The target was phosphoheptose isomerase.

Target sequence: MKIYVDIDNTICKTEGMDYSKSSPIFANIEKINKLYDSGNEIIYWTARGSITKIDHFELTEKQLKKWNCKYHKLSVGQKPYYDLLICDKTKRIEEI

Starting minibinder: SEARRILRRLLGLSAEVLSASTVRRLARRLRGPESPQQIGEAVYLILKEAGARVAEEVRRRADSMGISERNREIVKAAADMVIKQAQQ

Predicted complex (target, then binder):
């Protein structure tokens, strides 16, 4: 399956935009790594920098590596901000 | 929302140094940030446009803005980032 996974407040705890201070949520990272190991395509994506236009790709990539996140692709700054997503294809991280 | 009050206050302070057209464009672009991440990026953008002096004023006043501790820290952190970048 092709699975997009959010980063901030999904696999790490982030307050504001000092992304260098984000702290990993290893229980959630392990859930995603199990999906990866089951043969799914894992794409991490984030809205980091979508408002400021600051390029957070290198920081985010280093964090995913440091936290031992398994994934196929990383997309930074392309995820839109939204307050609520109404969709037929979604799960909250707590549901898996 | 507290986010809207924060952004309105910061745009008001910035209006002393920014043109009315710039303030209007920022206000339109920044409608609707509600998450801590969105608030942080919106605050940074306003203060980056307004300059380090406004960022320093906001940094100094953050504890007296009548906002939650979480949003105070977000505002302070964004202001600090603007101030630090201006010193490069």
């Amino acid at each position: 399956m092709k699975i997009y996974v959010d980063i901030d407040n999904t696999i790490c705890k982030t307050e504001g935009m000092d992304y260098s201070k984000s702290s990993p949520i290893f229980a959630n990272i392990e859930k995603i790594n199990k999906l990866y190991d089951s043969g799914n395509e894992i794409i991490y994506w984030t809205a980091r920098g979508s408002i400021t236009k600051i390029d957070h790709f290198e920081l985010t990539e280093k964090q995913l590596k440091k936290w031992n996140c398994k994934y196929h692709k990383l997309s930074v700054g392309q995820k839109p901000y939204y307050d609520l997503l109404i969709c037929d294809k979604t799960k909250r991280i707590e549901e898996i | 929302s507290e986010a809207r009050r924060i952004l309105r206050r910061l745009l008001g302070l910035s209006a002393e140094v920014l043109s009315a057209s710039t303030v209007r464009r920022l206000a339109r672009r920044l409608r609707g940030p509600e998450s801590p991440q969105q608030i942080g990026e919106a605050v940074y953008l306003i203060l980056k446009e307004a300059g380090a002096r406004v960022a320093e004023e906001v940094r100094r006043r953050a504890d007296s803005m009548g906002i939650s501790e979480r949003n105070r820290e977000i505002v302070k952190a964004a202001a600090d980032m603007v101030i630090k970048q201006a010193q490069q």

Every structure and every effect on binding described here came from computation, not experiment.

## Variant 1

P36A with R70E reduced predicted binding relative to the starting design, the first incumbent. Binder Arg70 had formed a salt bridge with target Glu15, while binder Pro36 only grazed the same loop. The variant could not be placed reliably. Charge repulsion was a plausible cause, though the two substitutions were not separated.

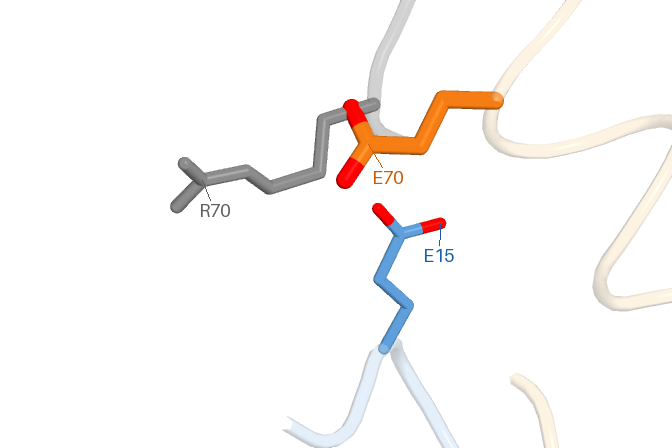
R70E beside target Glu15, with the old side chain gray, the new one orange and target residues blue. Each close-up shows one of several predicted models, with close polar atoms joined by dashes; some don't hold up in repeat predictions, and the text doesn't count them.

## Variant 2

Q37W and Y44M together ranked lower. On the binder's third helix, Gln37 had lain against target Asp8 and hydrogen-bonded to Tyr19, while binder Tyr44 covered target Met17, Thr52 and Ile54. No dependable complex emerged, perhaps because tryptophan was too bulky for a polar site.

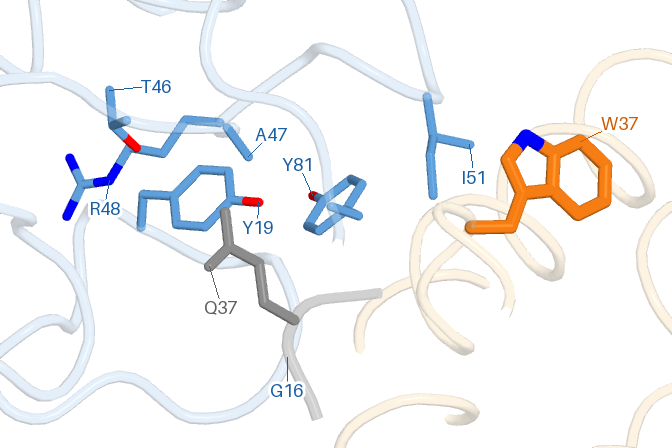
Q37W laid onto the incumbent's pose, among target residues including Tyr19, Arg48 and Tyr81.

## Variant 3

Predicted binding fell with R29M and G32E. Binder Arg29 had hydrogen-bonded to the backbone of target Ile51, despite lying near the positive Lys53. Methionine would remove both bond and repulsion, while glutamate at binder position 32 would bring an acid near target Asp83. Either substitution might have caused the resulting uncertain placement.

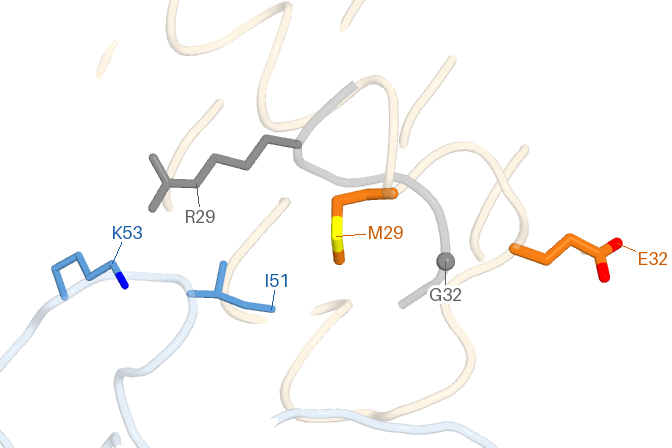
R29M and G32E laid onto the incumbent's pose, with target Ile51 and Lys53.

## Variant 4

L7M with Q38W greatly improved predicted binding, and this variant became the incumbent. Binder Trp38 lay against target Ile51 and Tyr81, as glutamine had, but offered them a broad aromatic face. Nearby, binder Pro33 settled against target Tyr82 and Asp83, and the backbone of binder Glu34 bonded to that aspartate, although binder Gln37 lost its bond to target Tyr19. Binder position 7 made no lasting contact before or after, so tryptophan was the likelier contributor, though it was never tested alone.

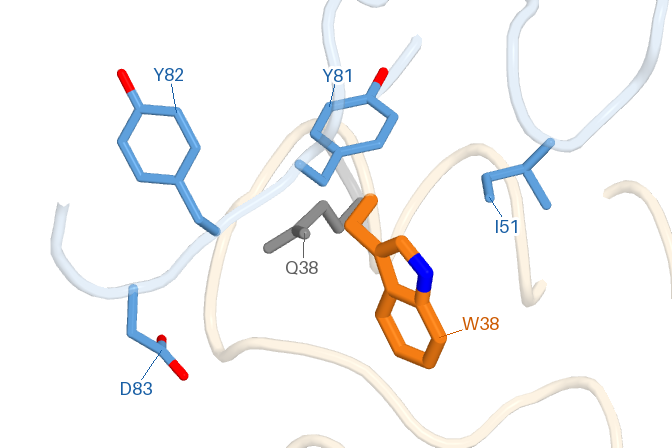
Q38W with target Ile51, Tyr81, Tyr82 and Asp83.

## Variant 5

Y44L left predicted binding essentially unchanged and was not kept. Where the binder's tyrosine had reached target Met17, Thr52 and Ile54, leucine reached only Thr52. The ring's wider coverage therefore seemed dispensable, with a smaller hydrophobic side chain serving about as well.

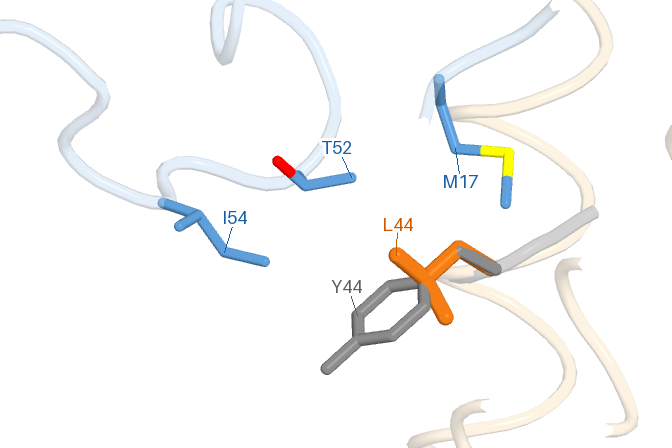
Y44L with target Met17, Thr52 and Ile54.

## Variant 6

The pair Q37N and L45Y ranked far lower. In the incumbent, binder Gln37 nestled among target Asp8, Tyr19 and Tyr81 and bonded to the Thr14 backbone, while binder Leu45 just brushed target Ile51. The variant had no clear binding mode; asparagine may have been too short, or tyrosine too large.

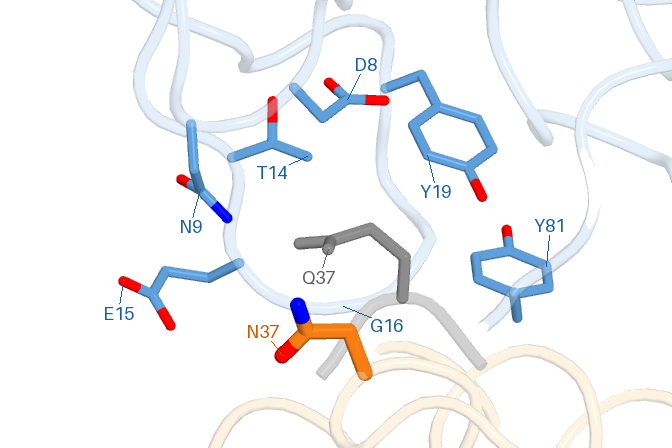
Q37N laid onto the incumbent's pose, near target Asp8, Thr14, Tyr19 and Tyr81.

## Variant 7

E41V alone sharply reduced predicted binding. Binder Glu41 had hydrogen-bonded to target Tyr19 and Tyr81 and to the backbone of Gly49, Ile51 and Thr52. A carboxylate is well suited to gathering a loop's backbone amides. Valine can accept no such bonds, which probably explained why the model no longer settled on a complex.

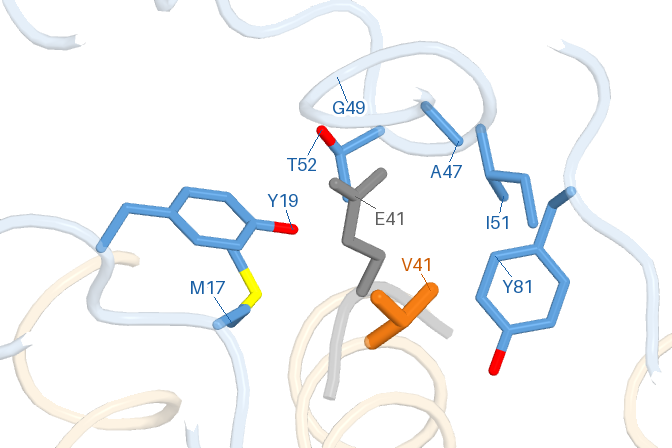
E41V with target Tyr19, Gly49, Ile51, Thr52 and Tyr81.

## Variant 8

With I74M, the design ranked far below the incumbent. Ile74, on the binder's fifth helix, had rested on target Gly16, and methionine gave no trustworthy arrangement. Glycine permits a close approach that may suit a compact side chain, but this contact hardly explained so large a loss.

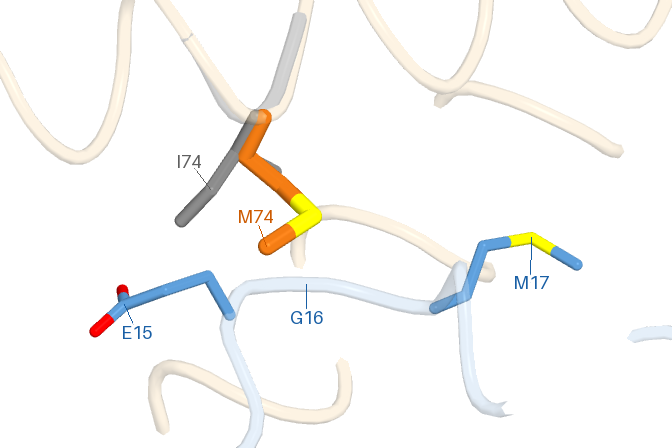
I74M laid onto the incumbent's pose, beside target Glu15, Gly16 and Met17.

## Variant 9

Combining E41Q with A42M greatly reduced predicted binding. Glutamine kept the shape of binder Glu41 but lacked its charge, which would be expected to weaken its bonds to the target loop around Ile51. Methionine also added bulk where binder Ala42 had skimmed that isoleucine, so the unresolved pose could not be assigned to either.

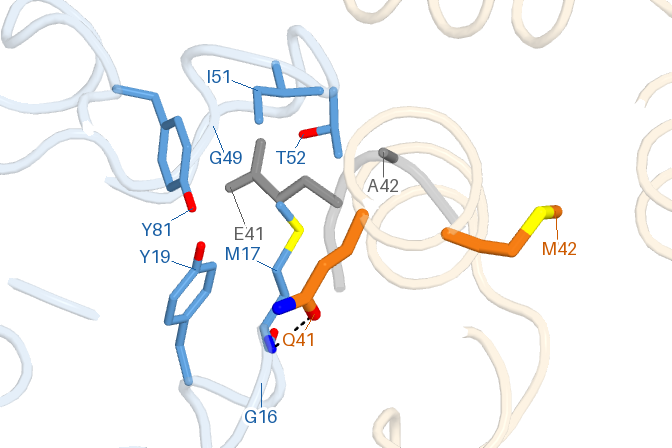
E41Q and A42M with target Tyr19, Gly49, Ile51, Thr52 and Tyr81.

## Variant 10

Q37R plus A42D ranked much lower. Arginine might seem a partner for target Asp8, yet no convincing complex formed. It may have been too long for the niche of binder Gln37, or the new aspartate may have been unwelcome beside the target's hydrophobic Ile51.

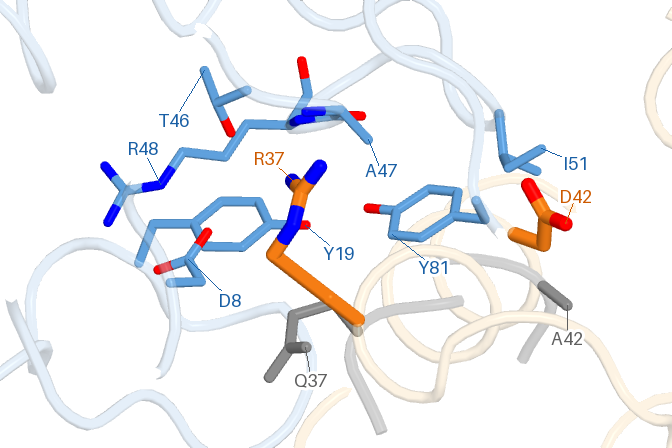
Q37R and A42D laid onto the incumbent's pose, with target Asp8, Tyr19, Arg48 and Ile51.

## Variant 11

Predicted binding dropped steeply with P33D. Binder Pro33 had pressed against target Tyr81, Tyr82 and Asp83, whereas the variant's placement was uncertain. Aspartate probably loosened the binder loop while setting a negative charge beside target Asp83.

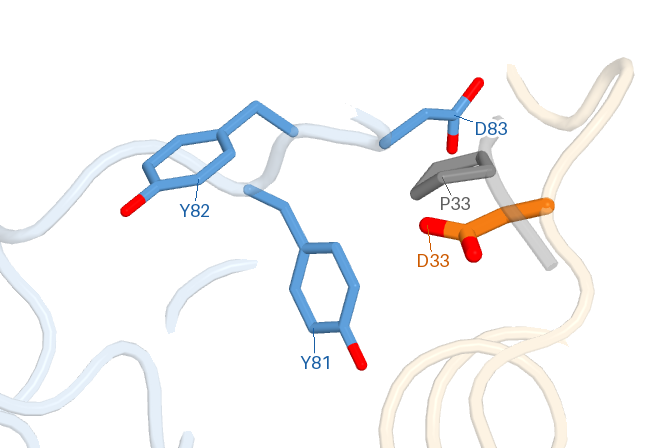
P33D with target Tyr81, Tyr82 and Asp83.

## Variant 12

L30M ranked far lower. Binder Leu30 had only glanced off target Ile51, and methionine made no persistent contact. Binder Gln37 also lost its bond to the target Thr14 backbone, suggesting an indirect shift, but the contacts did not account for the size of the drop.

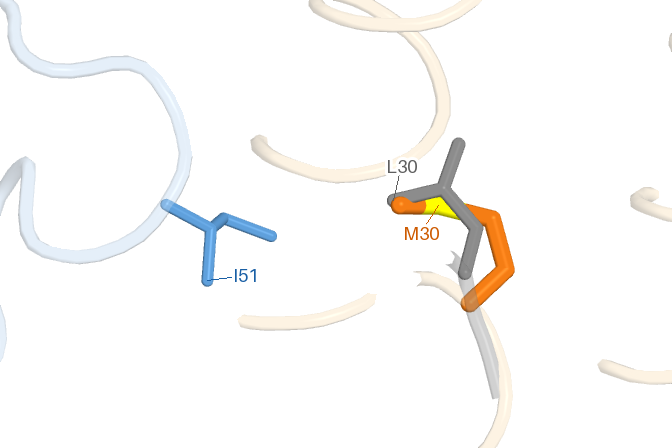
L30M with target Ile51.

## Variant 13

Together, L30Q and M81I strongly reduced predicted binding. Binder Met81 had lain across target Met17 and Asp18, which the shorter, branched isoleucine might not reach. A polar residue at binder position 30 could also have disturbed the second helix. Without a reliable pose, the two effects remained entangled.

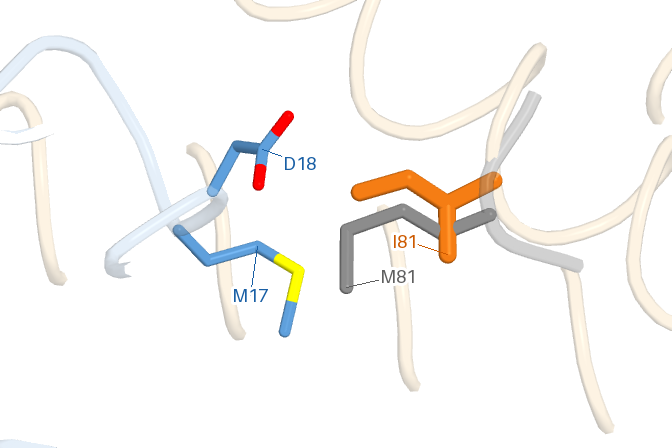
M81I with target Met17 and Asp18.

## Variant 14

The variant carrying S35H and R70K ranked much lower. In this incumbent, binder Ser35 lay just at the edge of target Tyr81 and Asp83, and binder Arg70 scarcely reached target Glu15. Such light contacts left the loss of a defined complex unexplained.

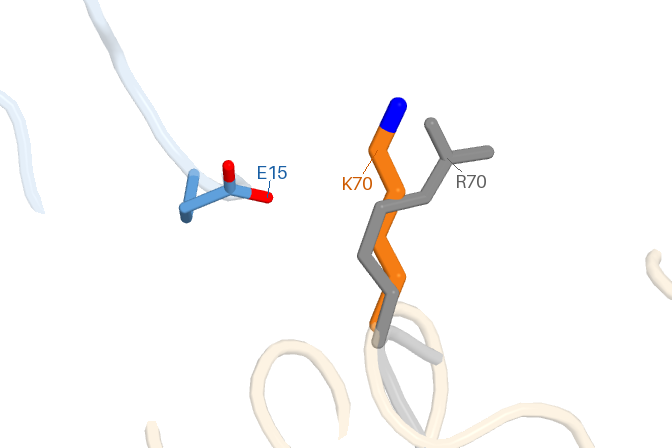
R70K laid onto the incumbent's pose, with target Glu15.

## Variant 15

Q37E with G40L brought a large reduction in predicted binding. The first put an acid where binder Gln37 had met target Asp8; the second added bulk where binder Gly40 passed close to target Gly16 and Met17. Repulsion, crowding or both could have prevented a clear placement.

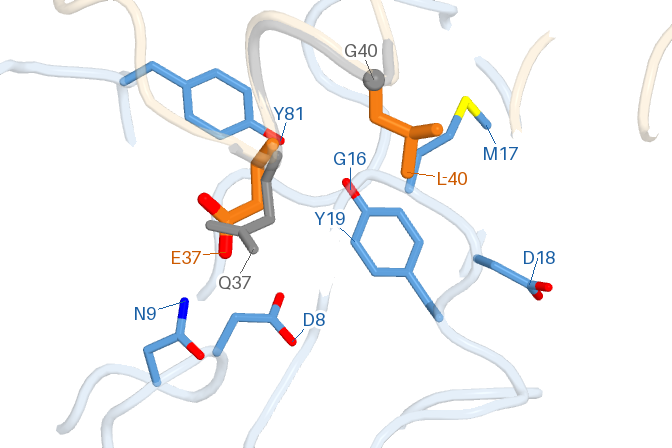
Q37E and G40L laid onto the incumbent's pose, near target Asp8, Gly16, Met17 and Tyr19.

## Variant 16

E73R improved predicted binding and was carried forward. Binder Glu73 had made no stable contact, whereas arginine lay against target Glu15 and formed a salt bridge with it. Binder Gln37 gained a bond to that glutamate's backbone, and binder Ile74 also came into contact with it. Reversing the charge apparently helped secure this acidic target loop.

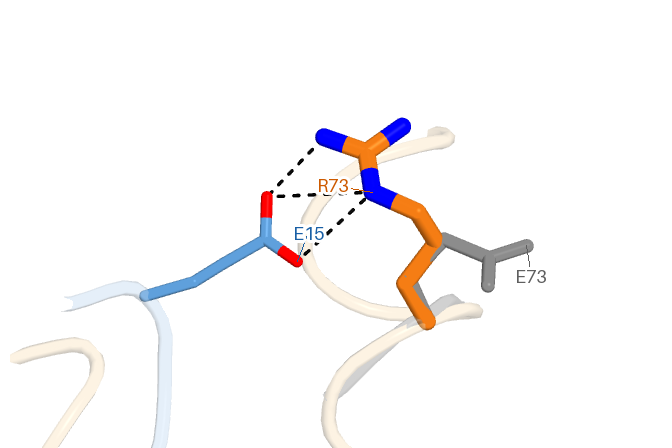
E73R with target Glu15.

## Variant 17

P33V ranked far below the new incumbent. Valine kept none of the proline's contacts with target Tyr81, Tyr82 and Asp83. Binder Glu34 lost its backbone bond to target Asp83, and binder Gln37 lost its contact with target Asp8 and its bond to Thr14. In this background, proline seemed to hold the binder loop in position.

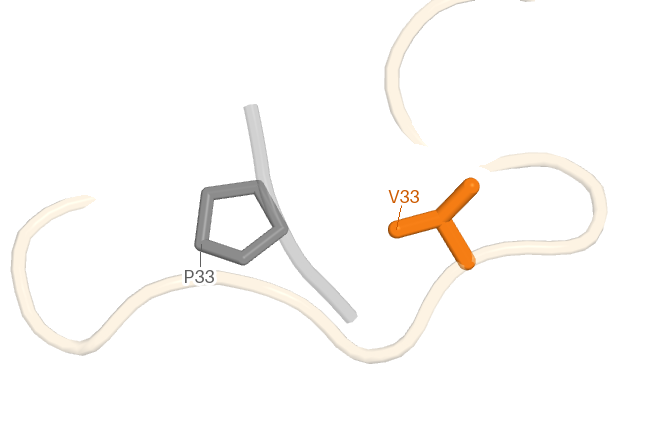
P33V with the old binder laid onto the new pose and no target residue close enough to draw.

## Variant 18

Predicted binding was much reduced by P36I with Y44W. Binder Pro36 had lightly touched target Glu15 and Gly16, and binder Tyr44 had spanned target Met17, Thr52 and Ile54. The variant found no secure pose, possibly because the start of the third helix changed or because tryptophan overfilled its site.

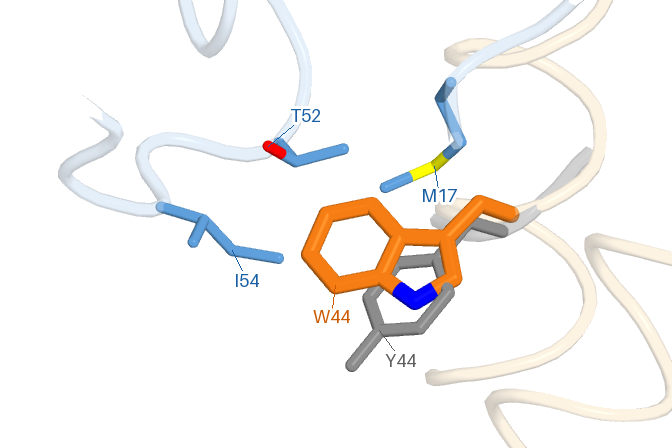
Y44W laid onto the incumbent's pose, with target Met17, Thr52 and Ile54.

## Variant 19

L30V with P33V ranked higher and became the incumbent. Binder Val30 made no steady contact, and Val33 only brushed target Ile51, Tyr81 and Asp83. The gains lay elsewhere: binder Ser35 bonded to target Asp83 in place of binder Glu34, and binder Gln37 left target Thr14 for a hydrogen bond to Asp8 and a backbone-to-backbone bond with Glu15. Because P33V alone had ranked far lower, L30V made the difference in that context, perhaps by giving the binder loop room to resettle.

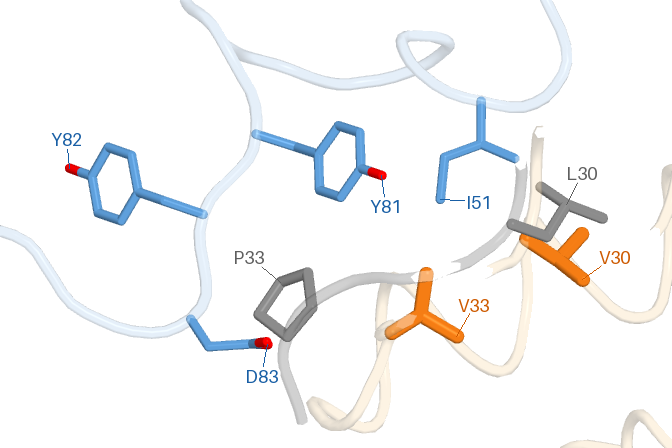
P33V and L30V with target Ile51, Tyr81, Tyr82 and Asp83.

## The final design

Variant 19 was the best overall and ranked far above the start, carrying L7M, L30V, P33V, Q38W and E73R. Its interface was modelled with confidence.

Final sequence: SEARRIMRRLLGLSAEVLSASTVRRLARRVRGVESPQWIGEAVYLILKEAGARVAEEVRRRADSMGISERNRRIVKAAADMVIKQAQQ

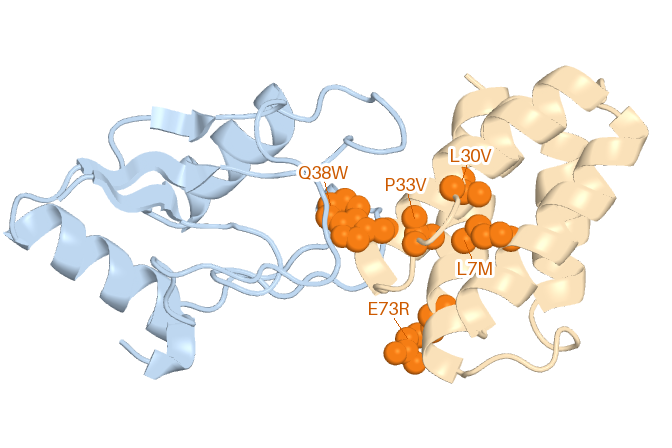
The final complex, with the target pale blue, the binder pale orange and side chains that differ from the start as orange spheres.

## What the predictions favored

The binder's third helix carried the core of the interface. The predictions favored glutamate at 41, bonded to target Tyr19 and the backbone from Gly49 to Thr52, and glutamine at 37, bonded to target Asp8 and Tyr19. They probably also favored a large aromatic at 38, where tryptophan finally lay against target Ala47, Ile51 and Tyr81 and bonded to the Tyr82 backbone. Binder position 44 accepted tyrosine or leucine.

Around this core, the best-ranked binder offered Arg73 and Arg70 to target Glu15, a compact Ile74 to target Gly16, Met81 to target Met17 and Asp18, and a small, polar Ser35 to target Asp83.

The predictions disfavored valine at binder position 41, aspartate at 33, and methionine at 30 or 74. Paired substitutions argued less firmly against replacing binder Gln37, placing acids near target Asp8 or Glu15, and adding bulk at binder positions 40 and 42. Binder positions 30 and 33 were best considered together, since valine at 33 was favored only alongside valine at 30.